# Reading a minibinder interface, one side chain at a time

The target is a thioredoxin domain-containing protein from Alphaproteobacteria: MMRVPMMLHRISRALGGAVFGLLATIAVAGPAYAGPAALDLGAYRGKVVLVDFWASWCGPCKQSFPFMQGLAARHPADDLVVLTVNVDRQRPQADAFLRQVRSTLPVVWDQQGDIARTWKVADMPTSLVFGRDGKMRFRHQGFFPGKTAEYEAHIAQLLRER

The starting design is a 77-residue minibinder: NEEEDELVKALWKQILKDVEAALDFAKRMGSKKSILKTLIELVINYRELEDFYPKVAEILKERVKKILKFYIGVIKQ

The predicted pose of the binder on its target:
């Protein structure tokens, strides 16, 4: 099967946006969320939490999603929670990105950048890794495929802790 | 050829949208480093294109390099 380059997928996205945009319109009818408290890490006490900040314009973010999806698939939800935080101003571009990477990971919407600012996230992607006690233990700035073993070792270390 | 010309146009339009969005984010965060990293990664993202459309990849890489040189000058000030 001939693989289509990831960059060429961008020019074919025009047709898919309208359907997802309708569903996003329905979701917008819900109440406004309270910003930085949306990362209520207390709700995940006892679990290792990986929080990844991303944007639709971020090329390396497309490489980090397969890695995060693999982590979520290999570890029980009682042990590891993978959350993503999107910083796009507009939803349609973010929705197209999620279709391209076929992600079902939870998304926290940070359209104003308040969550990113609170955690001093200016580089994309950035992952923050929290231990079971809710303390941030690792910050991975950028995504480097040659370092995935190191990223996994950090997660495994925290999973071994009580 | 005509297919390659249309591909350059479509991809360049998308690159400019990505640059605009990255600049907006950098402004909101007060960080010029995000601009530089985004532009570098745009060059990297065209590696797969080289295998199938080497002329298109070369044209786009040269255009992105010009944008990068401009923003490196801005960042150093």
């Amino acid at each position: 099967m001939m693989r289509v380059p990831m960059m060429l997928h961008r020019i074919s996205r025009a047709l898919g946006g309208a359907v997802f945009g309708l569903l996003a319109t329905i979701a917008v009818a819900g109440p406004a969320y309270a910003g930085p408290a949306a990362l209520d890490l207390g709700a995940y006490r006892g679990k290792v939490v990986l929080v990844d900040f991303w944007a639709s314009w971020c090329g390396p973010c497309k490489q980090s999603f397969p890695f995060m999806q693999g982590l979520a698939a290999r570890h029980p939800a009682d042990d590891l929670v993978v959350l993503t935080v999107n910083v796009d101003r507009q939803r349609p571009q973010a929705d197209a990105f999620l279709r391209q990477v076929r992600s079902t990971l939870p998304v926290v919407w940070d359209q104003q950048g308040d969550i990113a600012r609170t955690w001093k996230v200016a580089d994309m992607p950035t992952s923050l890794v929290f231990g079971r006690d809710g303390k941030m233990r690792f910050r991975h700035q950028g995504f480097f495929p040659g370092k995935t073993a190191e990223y996994e070792a950090h997660i495994a270390q925290l999973l071994r802790e009580r | 050829n005509e297919e390659e010309d249309e591909l350059v146009k479509a991809l360049w339009k998308q690159i400019l949208k990505d640059v605009e969005a990255a600049l907006d984010f950098a402004k909101r965060m007060g960080s010029k480093k995000s601009i530089l990293k985004t532009l570098i990664e745009l060059v990297i993202n065209y590696r797969e294109l080289e295998d199938f459309y080497p002329k298109v990849a070369e044209i786009l890489k040269e255009r992105v390099k010009k944008i990068l040189k401009f923003y490196i000058g801005v960042i150093k000030q």

The binder's first helix lies across target Trp57, Val87, Ala116, Ala122 and Met124, with the charged Arg10, Arg89 and Asp123 nearby. Its first and second helices also reach the target's N-terminal segment. All structures and outcomes here come from comparing computer predictions, not from measurement.

Each candidate carries substitutions in the binder and is compared with the running best, initially the starting design.

## Helix 1 and the target's loops

What does Ala21Trp do in the first helix?

Result: It is predicted to be strongly deleterious. Ala21 rests against target Trp57, and with tryptophan in its place the binder cannot be positioned reliably. There is probably too little room for a large ring.

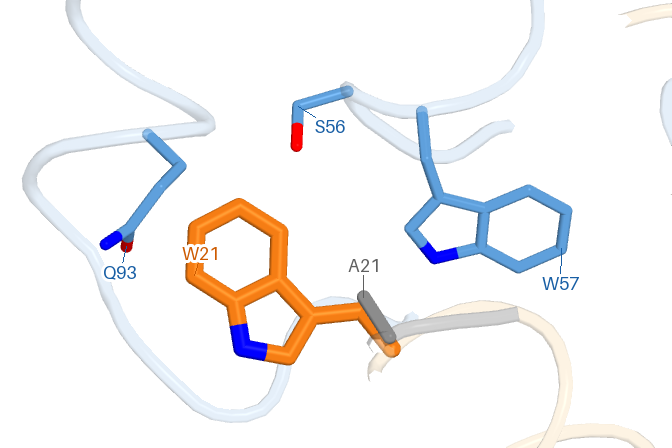
Ala21Trp, with the old side chain in gray, the new one in orange, and target Ser56, Trp57 and Gln93 in blue. In every panel, a dashed line is a polar contact in that particular model; the description keeps to bonds found in a majority of the models.

How does Asp24Met fare, one turn along?

Result: The prediction is that it is damaging. Asp24 forms a salt bridge with target Arg89, whereas uncharged methionine finds no lasting partner. The bridge from binder Lys37 to target Asp123 also disappears, so lost charge pairing is a likely cause.

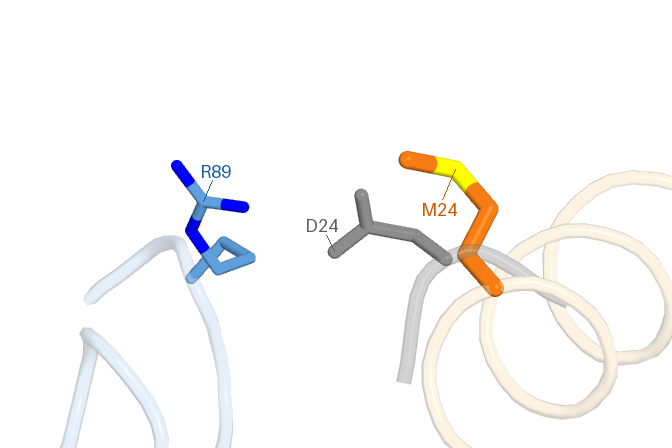
Asp24Met beside target Arg89.

What happens when Phe25Ile is paired with Asn45Val in helix 2?

Result: This candidate is predicted to be severely damaging. Phe25 nestles among target Trp57, Val87, Ala116, Ala122 and Met124, while binder Asn45 only grazes the target. No dependable binding arrangement emerges, plausibly because isoleucine cannot fill the ring's space, though neither substitution is tested alone.

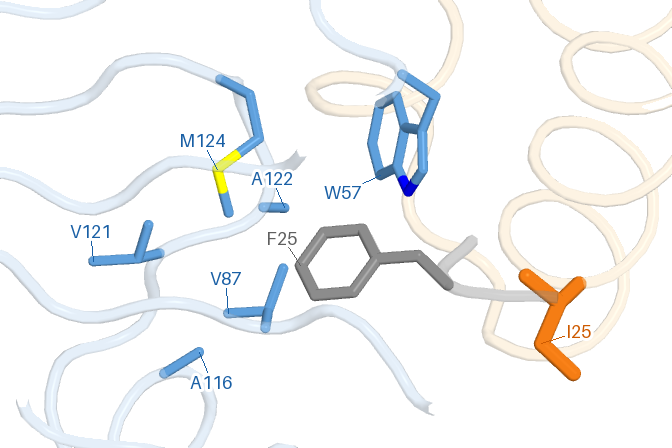
Phe25Ile, overlaid on the earlier pose, near target Trp57, Val87 and Met124.

What about Ala10Gly, Asp24Phe and Phe25Ile together?

Result: A strongly deleterious effect is predicted. Ala10 has no regular target contact, though glycine can destabilize a helix. The other substitutions remove the partner of target Arg89 and the ring at position 25, and the binder's placement becomes uncertain.

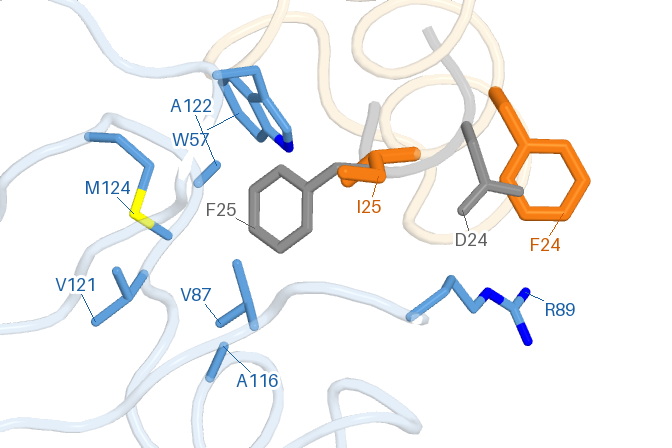
Phe25Ile and Asp24Phe, overlaid on the earlier pose, with target Trp57, Val87 and Arg89.

How do Gln14Glu, Asp18Tyr and Glu41Tyr play out across the two helices?

Result: The set is predicted to be deleterious. Tyr18 touches target Ser56 and Trp57 but lacks the aspartate's salt bridge to target Arg10, and position 41 moves from target Pro60 to Gly59. Glu14 has no consistent partner. The binder shifts and loses contact with target Met7 and Ile11, suggesting a poorer fit to the N-terminal segment.

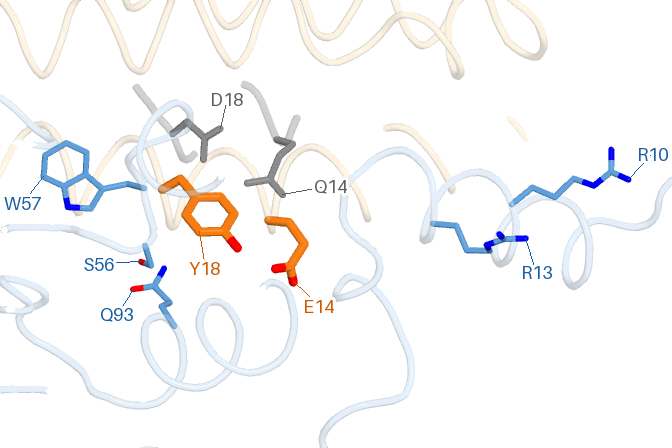
Asp18Tyr and Gln14Glu with target Arg10, Arg13, Ser56 and Trp57.

What comes of Ala21Phe, Ala22Met and Arg28Glu?

Result: They are predicted to be highly damaging. Both alanines sit against target Trp57, and binder Arg28 hydrogen-bonds to the backbone of target Val87 and Gln111. The candidate has no convincing docked position, which could reflect crowding, the charge reversal or both.

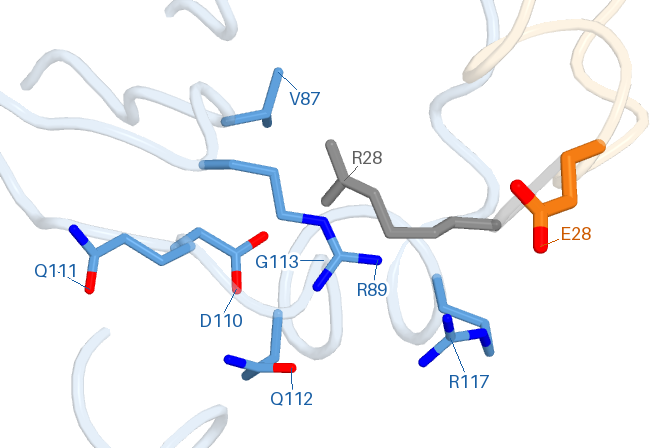
Arg28Glu, overlaid on the earlier pose, with target Val87, Arg89, Gln111 and Arg117.

What if Phe25Ile comes with Met29Tyr?

Result: The pair is predicted to be strongly deleterious. Met29 ordinarily lies against target Gly113, Ala116 and Arg117. The new complex cannot be modelled with confidence, so a ring at position 29 apparently does not replace the one at 25.

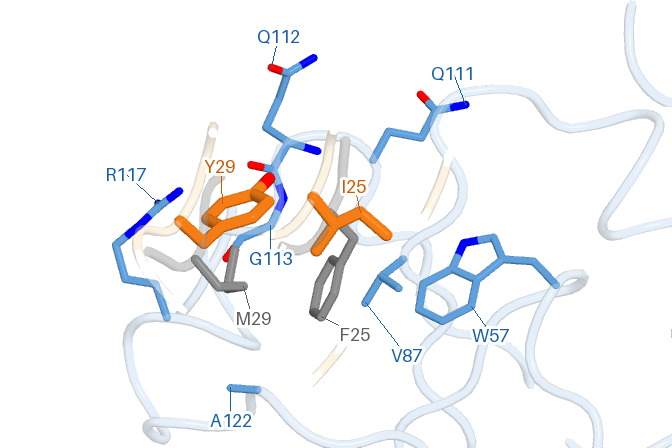
Phe25Ile and Met29Tyr, overlaid on the earlier pose, with target Trp57, Gly113 and Arg117.

## From target Pro5 to target Trp57

What does Phe52Trp do at the end of helix 2?

Result: It is predicted to be neutral, and it is not carried forward. Tryptophan keeps the contact with target Pro5 and adds packing and a backbone hydrogen bond at target Arg3. Binder Leu7 meanwhile leaves target Ile11, perhaps offsetting the gain.

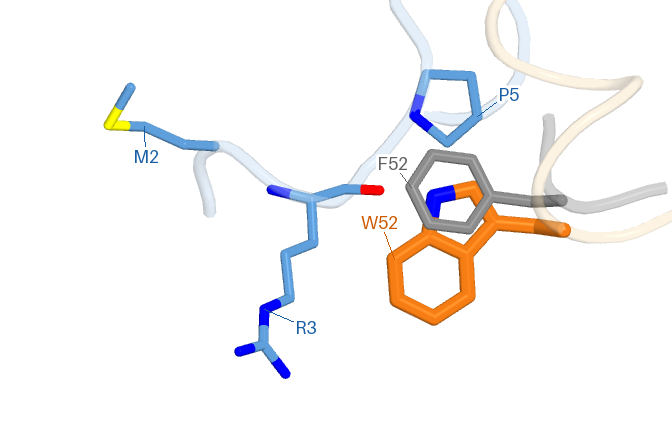
Phe52Trp with target Met2, Arg3 and Pro5.

Back in helix 1, how do Asp18Leu and Phe25Val fare?

Result: The predicted effect is severely damaging. Leucine cannot form the salt bridge to target Arg10, and valine offers much less hydrophobic surface than phenylalanine. Either loss might explain why no trustworthy placement is found.

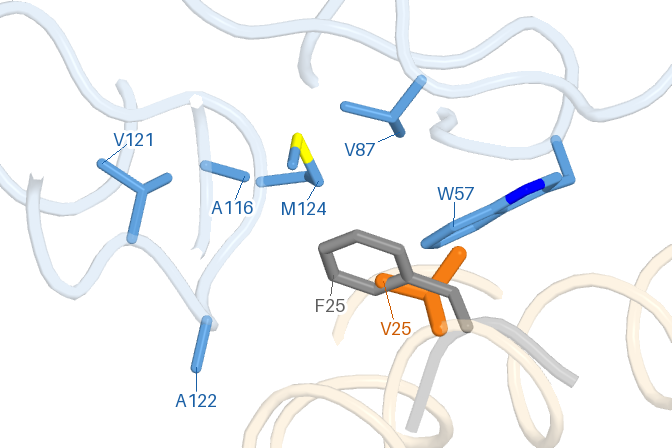
Phe25Val, overlaid on the earlier pose, among target Trp57, Val87, Ala116 and Met124.

What follows from Ala22Tyr alone?

Result: It is predicted to be beneficial, and this candidate becomes the running best. Tyrosine keeps the contact with target Trp57, reaches target Asp123 and hydrogen-bonds to the backbone of target Met124. The binder shifts, pairing its Lys33 with target Asp123 while its Arg28 releases the backbone of target Val87 and Gln111. The added reach seems to outweigh those losses.

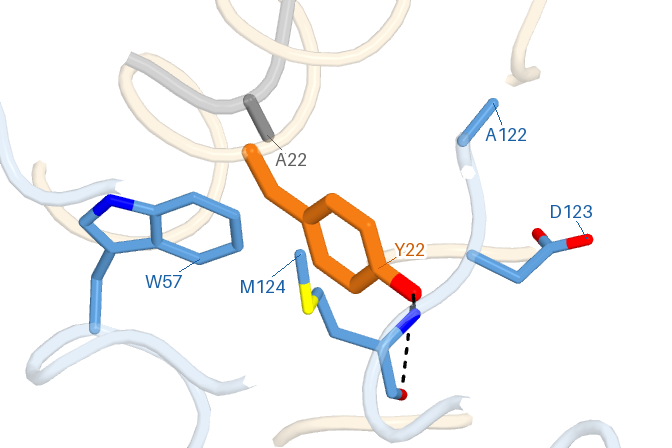
Ala22Tyr with target Trp57, Ala122, Asp123 and Met124.

## The flanks of the interface

With Tyr22 in place, what do Met29Ile and Phe52Val do?

Result: Together they are predicted to be deleterious. Ile29 retains target Gly113, Arg117 and Ala122 but loses Ala116, while position 52 has no sustained contact before or after. The binder moves, and its Tyr22 loses the hydrogen bond to target Met124. Branched isoleucine may fit less well than flexible methionine.

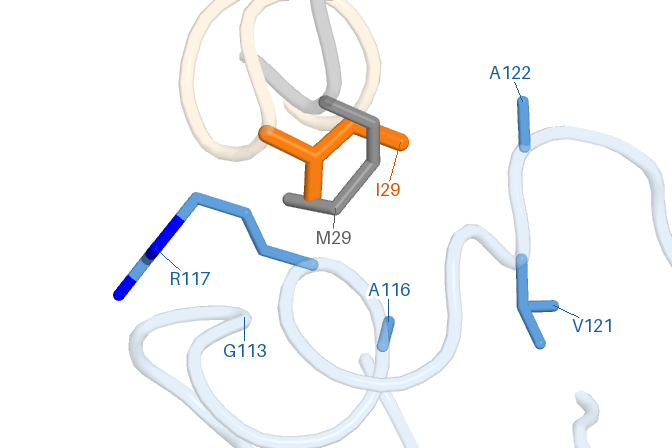
Met29Ile with target Gly113, Ala116, Arg117 and Ala122.

How about Gln14Asp, Glu48Gly and, in a binder loop, Tyr53Phe?

Result: This combination is predicted to be damaging. None of these positions steadily touches the target in either design, so contacts do not explain the outcome.

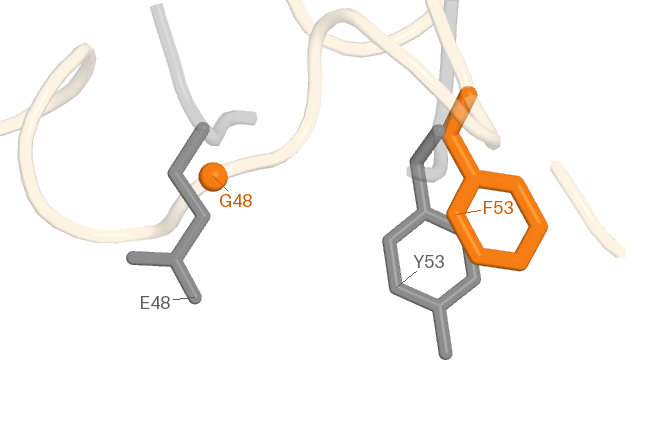
Glu48Gly and Tyr53Phe, with the old binder overlaid on the new pose and no target residue close enough to draw.

What is the effect of Ile15His in helix 1 with Asn45Asp in helix 2?

Result: The pair is predicted to be advantageous and joins Tyr22 in the running best. Neither old residue has a steady partner, but His15 meets target Ile11, and Asp45 touches target Met7 and forms a salt bridge with target Arg10. As the binder repositions, its Val8, Leu11 and Trp12 meet target Leu8, Leu15 and Met7, respectively, although its Lys33 bridge is lost. Better engagement of the N-terminal segment may be responsible, but the credit cannot be divided.

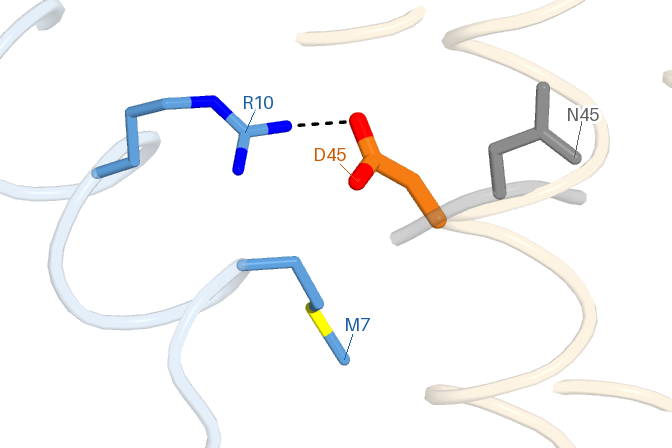
Asn45Asp with target Met7 and Arg10, the old binder overlaid on the new pose.

## Around target Arg89, Trp57 and Asp123

Where do Asp24Asn and Ala26Leu take this design?

Result: A deleterious effect is predicted. Leu26 settles against target Ala122, which alanine only brushes, but Asn24 loses the salt bridge to target Arg89. The binder also shifts away from target Leu8 and Leu15. As with Asp24Met, the missing charge is a plausible cause.

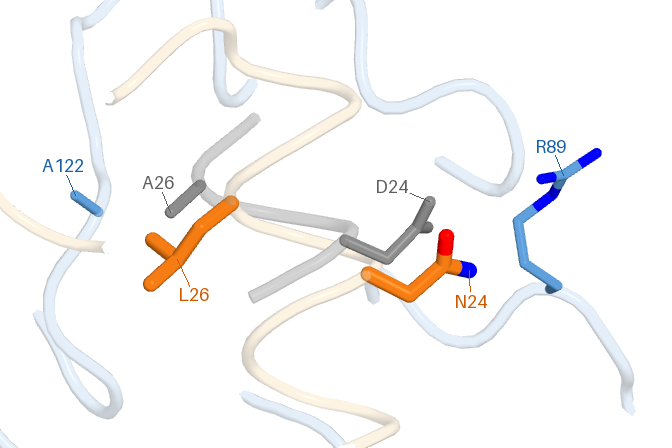
Ala26Leu and Asp24Asn with target Ala122 and Arg89.

What do Asp18Glu and Phe52Tyr bring?

Result: They are predicted to be damaging. Glu18 contacts target Trp57 just as aspartate does, while Tyr52 loses phenylalanine's contact with target Pro5. That loss may matter, though a cost from the longer side chain at 18 cannot be excluded.

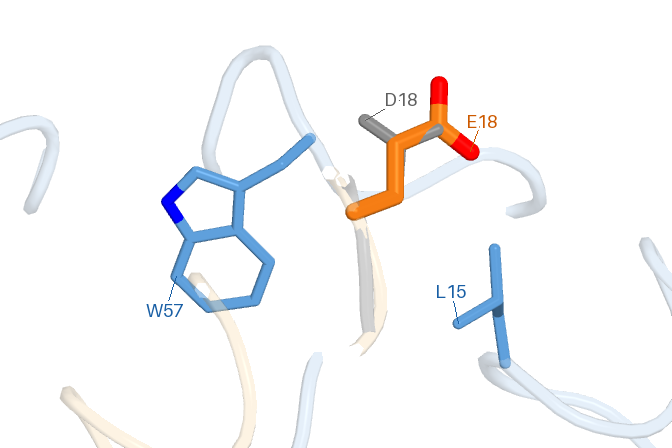
Asp18Glu with target Leu15 and Trp57, the old binder overlaid on the new pose.

What happens with Asp18Asn, Tyr22Ala and Ala26Lys?

Result: This candidate is predicted to be beneficial and becomes the running best. Asn18 and Ala22 both stay against target Trp57, and Lys26 gains a salt bridge to target Asp123, although contacts with target Leu15 and Val121 drop away. In the preceding design, Tyr22 touches only target Trp57, so removing it may cost little. The new bridge is a reasonable explanation, but it is not tested alone.

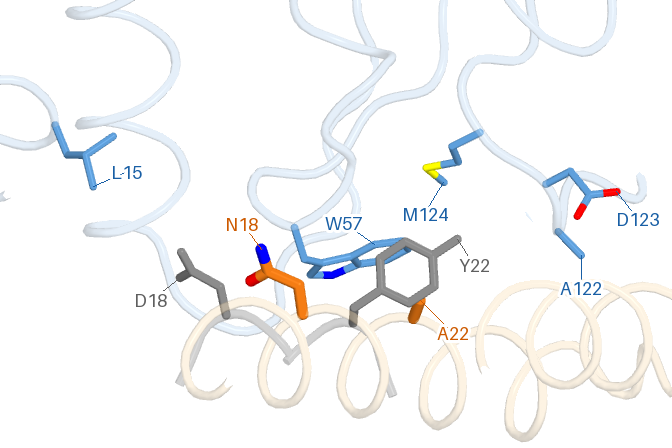
Tyr22Ala and Asp18Asn with target Leu15, Trp57, Asp123 and Met124.

## What this target wants from a binder

The overall best design carries Ile15His, Asp18Asn, Ala26Lys and Asn45Asp: NEEEDELVKALWKQHLKNVEAALDFKKRMGSKKSILKTLIELVIDYRELEDFYPKVAEILKERVKKILKFYIGVIKQ

Relative to the start, these substitutions are together predicted to be strongly advantageous, and the interface is modelled with confidence.

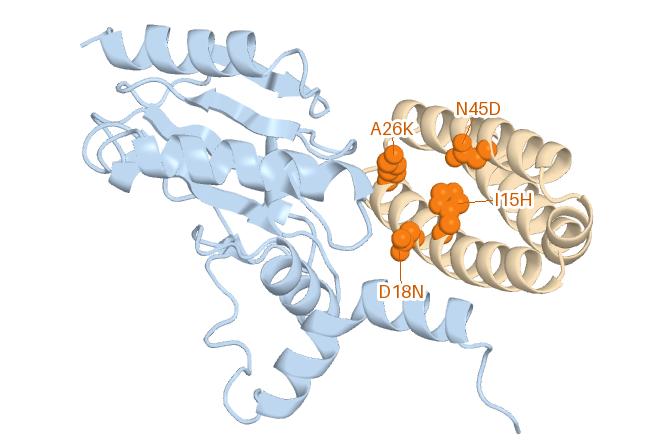
The final complex, with the target in pale blue, the binder in pale orange and side chains that differ from the start as orange spheres.

The predictions favor an interface carried by the binder's first helix. Phe25 fills the hydrophobic patch formed by target Trp57, Val87, Ala116, Ala122 and Met124, with flexible Met29 of the binder alongside. Every candidate with isoleucine or valine at 25 fares far worse, although each has other substitutions too.

Against target Trp57, they favor a small residue at binder position 21, where bulky rings are best avoided. Position 22 accommodates alanine or tyrosine, depending on context. Position 18 holds aspartate or asparagine in every running best.

Around this core, they favor complementary charges: binder Asp24 for target Arg89 and, less certainly, binder Lys26 for target Asp123. No candidate that removes the charge at 24 keeps up. Binder His15 and Asp45 help as a pair when introduced, but neither is among the final design's steady contacts, so their role is less clear than that of the central stretch of helix 1.